# Tuning a nanobody against methylmalonyl-CoA epimerase

The target, methylmalonyl-CoA epimerase from Myxococcia: MTVRAKGLDHVAIVVRDLEESIPLWRDALGLELTHVEEVPEQAVKTAIFGHGMGRVELICPTTQDSGVAKFLTSRGEGLHHVCIEVEDIESAMDSLRKAGAPLIDKEPRPGAGGARVAFVHPKGMRGVLTELRQGPPDPATPVSGGGRRRP

The starting nanobody: QVQLVESGGGLVQAGGSLTLSCVASGRNIRSYLIGWFRQAPGKEREFVAAIIWLVKLTNYADSVKGRFTISRDDAKNTVYLQMNSLKPEETAVYYCAAGRPSSIPSRPEEYDYWGQGTQVTVSS

Predicted complex (target, then binder):
Amino acid sequence: MTVRAKGLDHVAIVVRDLEESIPLWRDALGLELTHVEEVPEQAVKTAIFGHGMGRVELICPTTQDSGVAKFLTSRGEGLHHVCIEVEDIESAMDSLRKAGAPLIDKEPRPGAGGARVAFVHPKGMRGVLTELRQGPPDPATPVSGGGRRRP
Amino acid sequence: QVQLVESGGGLVQAGGSLTLSCVASGRNIRSYLIGWFRQAPGKEREFVAAIIWLVKLTNYADSVKGRFTISRDDAKNTVYLQMNSLKPEETAVYYCAAGRPSSIPSRPEEYDYWGQGTQVTVSS
Repeated sequence: MTVRAKGLDHVAIVVRDLEESIPLWRDALGLELTHVEEVPEQAVKTAIFGHGMGRVELICPTTQDSGVAKFLTSRGEGLHHVCIEVEDIESAMDSLRKAGAPLIDKEPRPGAGGARVAFVHPKGMRGVLTELRQGPPDPATPVSGGGRRRP
Repeated sequence: QVQLVESGGGLVQAGGSLTLSCVASGRNIRSYLIGWFRQAPGKEREFVAAIIWLVKLTNYADSVKGRFTISRDDAKNTVYLQMNSLKPEETAVYYCAAGRPSSIPSRPEEYDYWGQGTQVTVSS
């Protein structure tokens, strides 16, 4: 096994309203709000606390028919997924397939901040929705292979 | 690149009202903290109000709380500063600025982009 996870990138929490939720994390707990973004491809608004790995992400659906919106309807607000940063997302997906874990995504897709992402079905991870993430190349770090990888 | 253009300044009598506009353009403009500052002749730039656009979280200087309201209009890419019960000491050039959500709203050095300013004159 040559696939290596770099660690927990973030925990994502689905909320009904970012304006009401951010003060709890920023003001009551003192986390630093570092990024807000509307991500139309995923039909969410997101607020990210912290730097580097180990961040908290709040996600709020912008439509009523997305997977995040359906999660809200069926389960309410709460923990949505964990995100694991990996060195090579294709290799991580192949390793999970060999282990019999069903993947939601057949191929990586664009994520926030120029990352590539893929979701693992909760059945494959004992009930935990898991996002695999490969961030954009560090400008000082060589890009492995010949793919079109950009920040 | 963010560009900010203020408008709506002018002459108003003490106790009067005025609305300033800041038209913002640029990539991901709604991910920014947008602040209003003012500078009277011979004084340092002073914080007035700020809003984190996408999530509508606001901050106000103590001197303007209850009289000034910051808001935004997504369709027009515009942030507004509604100023009520204006005082002569609020005569200044008002500037719109943009910074990161992690910026401390009252610190002008943490804002990366600035408009050219609009003059507000409050007569007694």

The target site spans a helix (L18, E19, I22, P23, R26), a loop (L31 to L33) and strands (including V36, E37, E38, K45). Numbering is sequential along each chain, and every change is in the nanobody. All structures and outcomes are computed, with none confirmed by experiment.

## 1. S103N + D112R

Neither CDR3 residue steadily touches the target, so what does S103N + D112R do? The prediction is essentially unchanged, and the starting design stays. In a shifted pose, N103 meets target R26 and hydrogen-bonds to the L31 and L33 backbone, while R112 grazes R150. Binder S102 loses its hold on target E32 and L33, perhaps cancelling any gain.

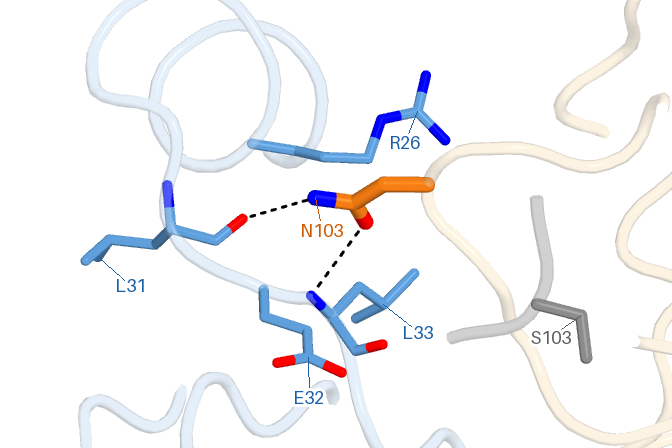
S103N near target R26 and L31 to L33, with the old binder overlaid on the new pose (old side chain gray, new orange, target blue). The close-ups each come from a single predicted structure, whose polar contacts are dashed; a bond that most other predictions lack is treated as absent in the text.

## 2. S31A + I52Y

In CDR1, S31 touches target V36 and hydrogen-bonds to its backbone; in CDR2, I52 brushes R26, L33 and V36. How does S31A + I52Y fare? It is strongly disfavored by the calculation, with no reliable placement. Losing the hydroxyl or adding a bulky ring could be responsible.

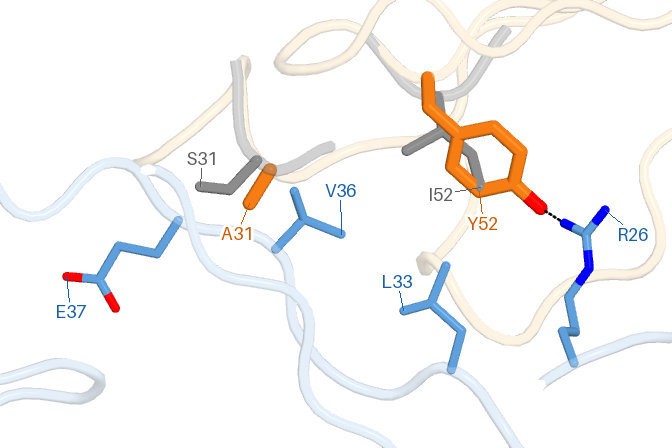
S31A + I52Y with target R26, L33, V36 and E37.

## 3. S103N + I104R

Like S103, neighboring I104 has no lasting contact. What about S103N + I104R? This variant comes out ahead in the prediction and is carried forward. The pose shifts: N103 lies against target R26 and E32 and bonds to the L31 and L33 backbone, binder P101 gains V36, and S102 loses its grip. R104 finds no steady partner, though its charge may suit nearby target E32.

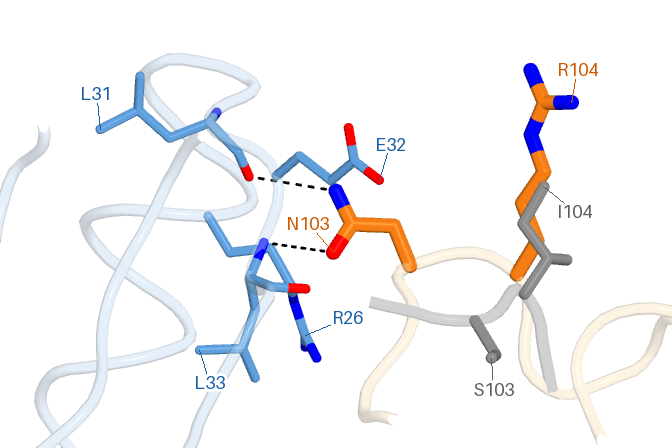
S103N + I104R near target R26 and E32, with the old binder overlaid on the new pose.

## 4. L54I + L57E

In CDR2, L54 covers target V36, E37, E38 and K45, while L57 rests on E19, I22 and P23. What follows from L54I + L57E? It is predicted to destabilize the complex severely, leaving no dependable pose. Glutamate plausibly suits the nonpolar I22 and P23 poorly, and isoleucine branches differently from leucine.

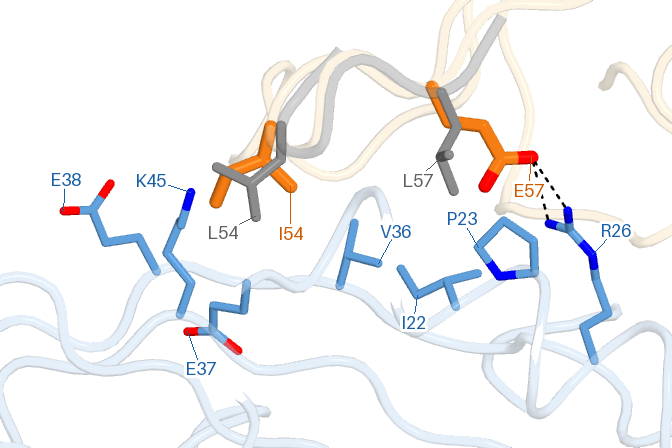
L54I + L57E with target I22, P23, V36 and K45.

## 5. S31R + V55L

S31 bonds to the backbone of target V36, and CDR2's V55 nestles against L18 and I22. Do the longer side chains of S31R + V55L help? The variant falls far behind in the prediction. R31 forms a salt bridge with target E37 but lacks the backbone bond. As the pose shifts, L55 trades target I22 for V36 and binder L57 leaves P23, suggesting a poorer fit on the helix.

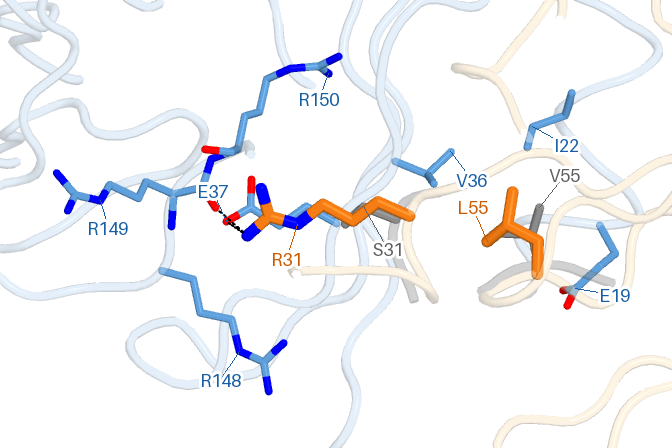
S31R + V55L with target I22, V36 and E37.

## 6. S31N + L57S

With S31 on target V36 and L57 on the helix, how does S31N + L57S compare? It is predicted to impair binding greatly. N31 touches target V36 and E37 without the backbone bond, and S57 swaps its helix packing for a hydrogen bond to R26, probably a poor exchange.

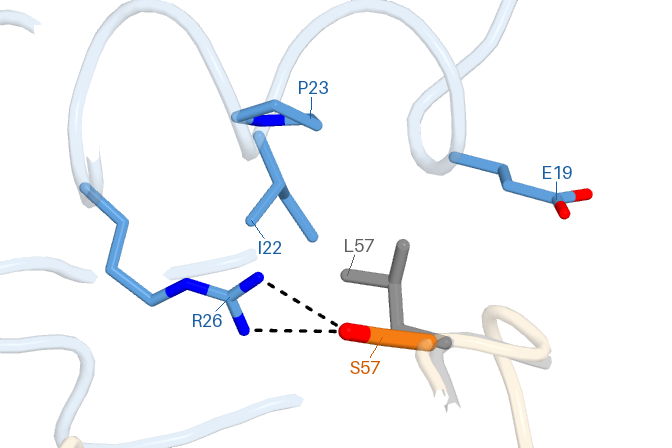
L57S with target E19, I22, P23 and R26.

## 7. L54Y + P101W

L54 sits on the target's strands, and CDR3's P101 contacts L33, H35 and V36. What do the aromatic rings of L54Y + P101W bring? The calculation heavily disfavors them and cannot place the nanobody convincingly. Either ring may fit its surroundings badly.

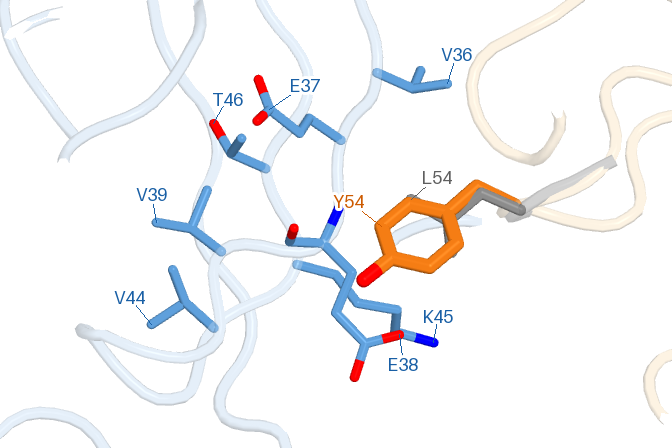
L54Y near target V36, E38 and K45, with the variant overlaid on the earlier pose.

## 8. I52P + L54E

I52 and L54 both lean on target V36. What happens with I52P + L54E? The variant comes out far behind, its predicted position uncertain. Proline may distort CDR2, and glutamate brings negative charge toward target E37 and E38.

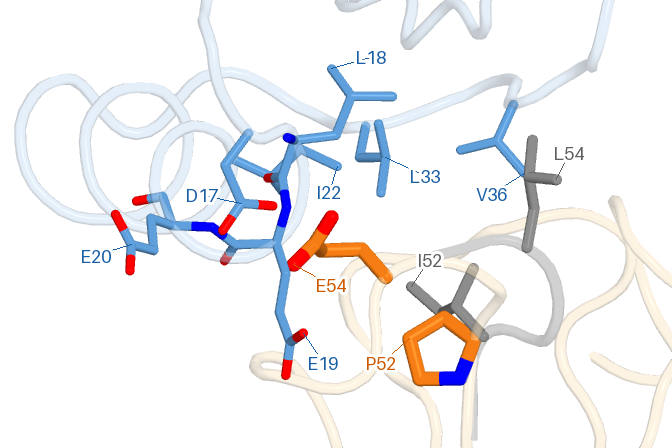
I52P + L54E near target L33 and V36, with the variant overlaid on the earlier pose.

## 9. L57V + P101E

L57 lies along the target helix and P101 against L33, H35 and V36. Where does L57V + P101E lead? It is predicted to destabilize the complex sharply, and no trustworthy pose emerges. Valine has less reach, and glutamate may be unwelcome beside nonpolar target residues.

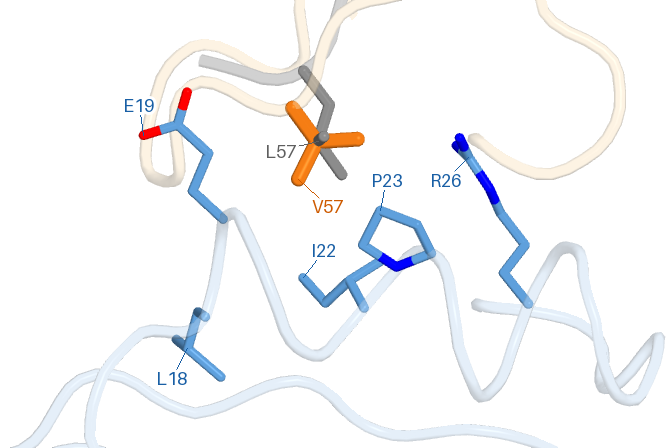
L57V with target E19, I22 and P23.

## 10. S102N + D112R

S102 now only skims target L33, and D112 has no steady partner. Does S102N + D112R matter? It is predicted to improve binding and becomes the best design so far. N102 lightly touches target E32 and L33, while R112 approaches the like-charged R150. These contacts do not explain the gain.

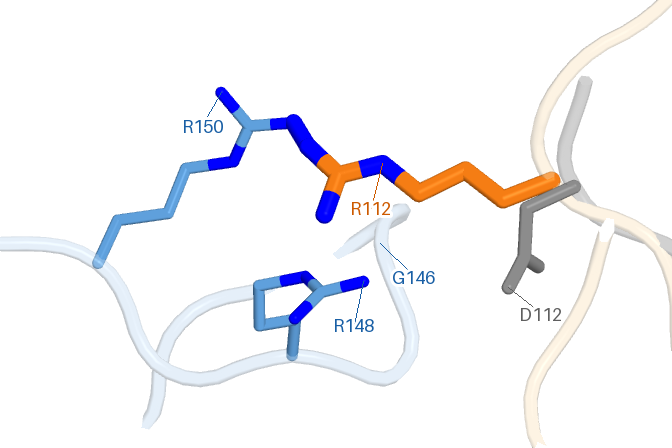
D112R with target G146, R148 and R150.

## 11. V55T + L57S

V55 and L57 flank target I22 on the helix. How does the more polar V55T + L57S do? It is strongly disfavored by the calculation, which settles on no credible pose. Hydroxyls probably cover this nonpolar patch less well.

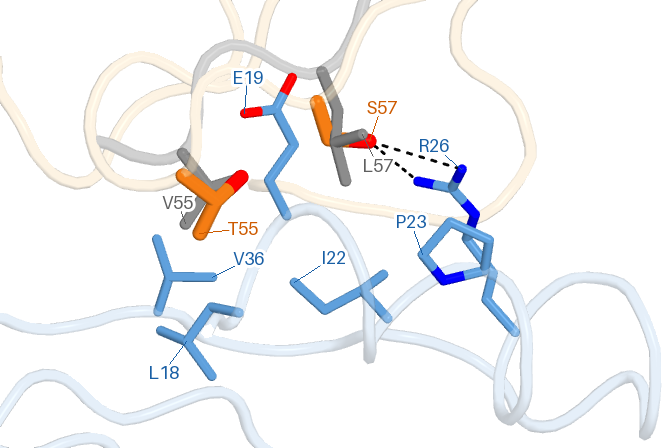
V55T + L57S with target L18, I22 and P23.

## 12. V55M + N102L

V55 contacts target L18 and I22, while N102 brushes E32 and L33. What about the nonpolar pair V55M + N102L? A large loss of binding is predicted, without a reliable placement. Position 55 may need valine's compact shape, though L102 could also be responsible.

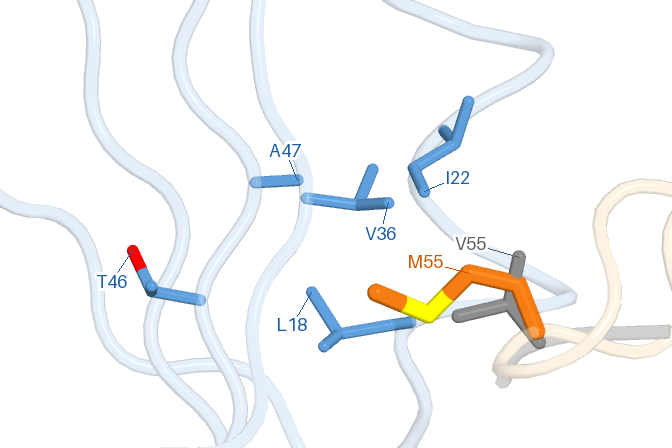
V55M with target L18, I22 and V36.

## 13. P101V + P108S

In CDR3, P101 touches target L33 and V36, while P108 has no lasting contact. What does P101V + P108S do? It is predicted to stabilize the complex and is kept. V101 retains only target L33, S108 finds no steady partner, and binder S31 stops packing against V36. The contacts offer no explanation, but removing prolines might let CDR3 settle better.

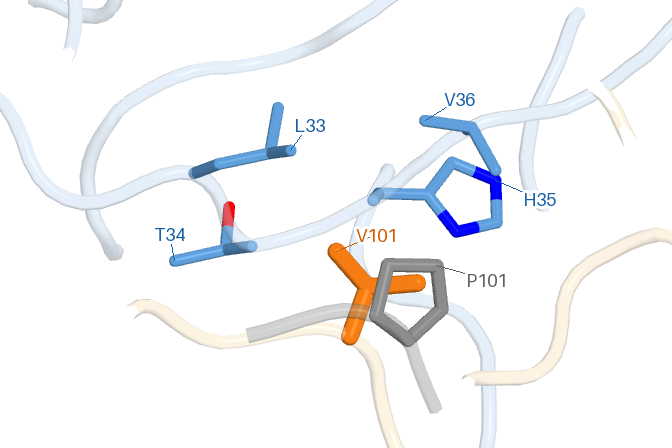
P101V with target L33 to V36.

## 14. R100E + N103T

In CDR3, R100 grazes target G147, while N103 contacts R26, E32 and the L31 and L33 backbone. How does R100E + N103T compare? It comes out behind in the prediction. E100 skims target G145, T103 has no steady contact, and binder I52 leaves V36. A salt bridge that binder R104 had acquired with target E32 also disappears. These losses probably outweigh added packing by binder S31 and V101.

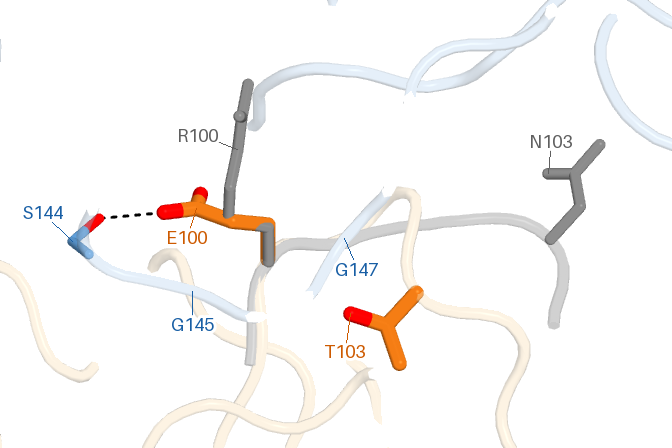
R100E + N103T near target G145 and G147, with the old binder overlaid on the new pose.

## 15. V101P + R112D

V101 rests on target L33, and R112 now has no steady contact. What if V101P + R112D restores both starting residues? The calculation disfavors the reversal. P101 regains target V36, D112 stays unpartnered, and binder N102 adds a backbone hydrogen bond to R26, but binder L57 loses E19. The contacts give no clear cause.

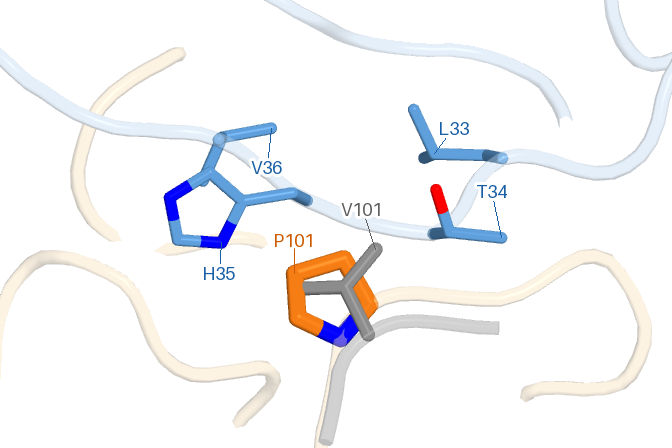
V101P with target L33 to V36.

## 16. L54E + L57M

L54 spans target V36 to E38 and K45, and L57 covers E19, I22 and P23. What comes of L54E + L57M? It is predicted to impair binding severely. M57 keeps leucine's partners. E54 gains a salt bridge and a backbone hydrogen bond with target K45, but packs less broadly and sits near E38, where repulsion may outweigh those gains.

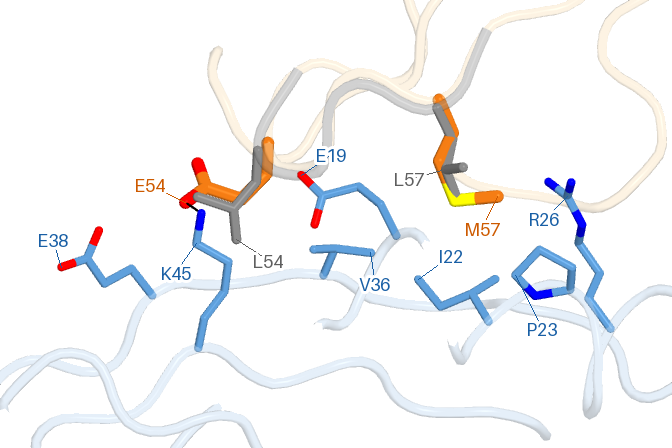
L54E + L57M with target I22, P23, E38 and K45.

## 17. V101F + R112Q

With V101 against target L33 and R112 unpartnered, how does V101F + R112Q fare? It lands far behind in the prediction, with no dependable pose. The ring may crowd the target around L33, though R112Q's contribution cannot be separated.

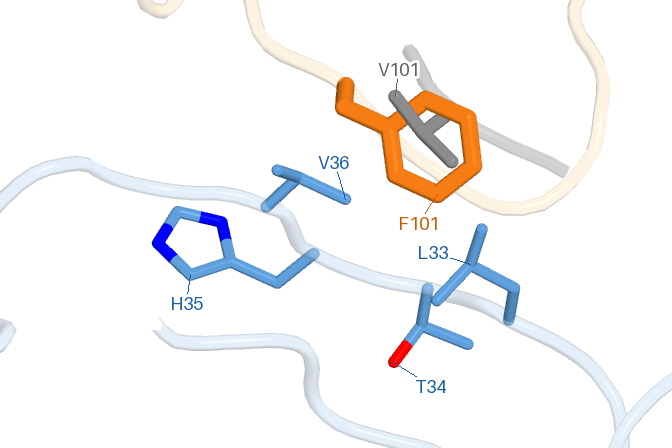
V101F with target L33 to V36.

## What the predictions favor

The best design overall is variant 13, carrying P101V + S102N + S103N + I104R + P108S + D112R. It comes out far ahead of the start, with a confidently predicted interface.

Its sequence: QVQLVESGGGLVQAGGSLTLSCVASGRNIRSYLIGWFRQAPGKEREFVAAIIWLVKLTNYADSVKGRFTISRDDAKNTVYLQMNSLKPEETAVYYCAAGRVNNRPSRSEEYRYWGQGTQVTVSS

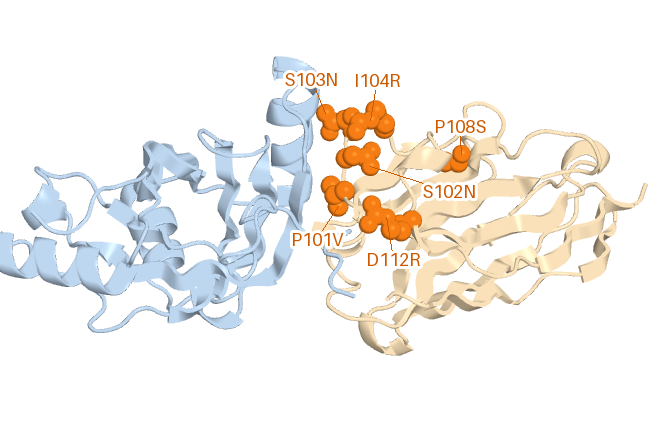
The final complex, target pale blue and binder pale orange, with side chains that differ from the start as orange spheres.

Because changes came in pairs, individual preferences remain inferences. The predictions favor keeping CDR2's aliphatic residues: I52 on target V36, L54 across the strands, V55 on L18 and I22, and L57 on E19, I22 and P23. They also favor the small binder S31, hydrogen-bonded to the V36 backbone. Every variant touching these positions falls far behind, even when it adds a salt bridge.

CDR3 offers more room. The favored combination sets a compact, nonpolar V101 on target L33, the amide of N103 against the L31 and L33 backbone, and a positive R104 beside E32. Binder N102, S108 and R112 accompany these without clear roles. The predictions argue against aromatic or acidic residues at binder positions 54 and 101, and against trading nonpolar packing on the target helix for polar contacts.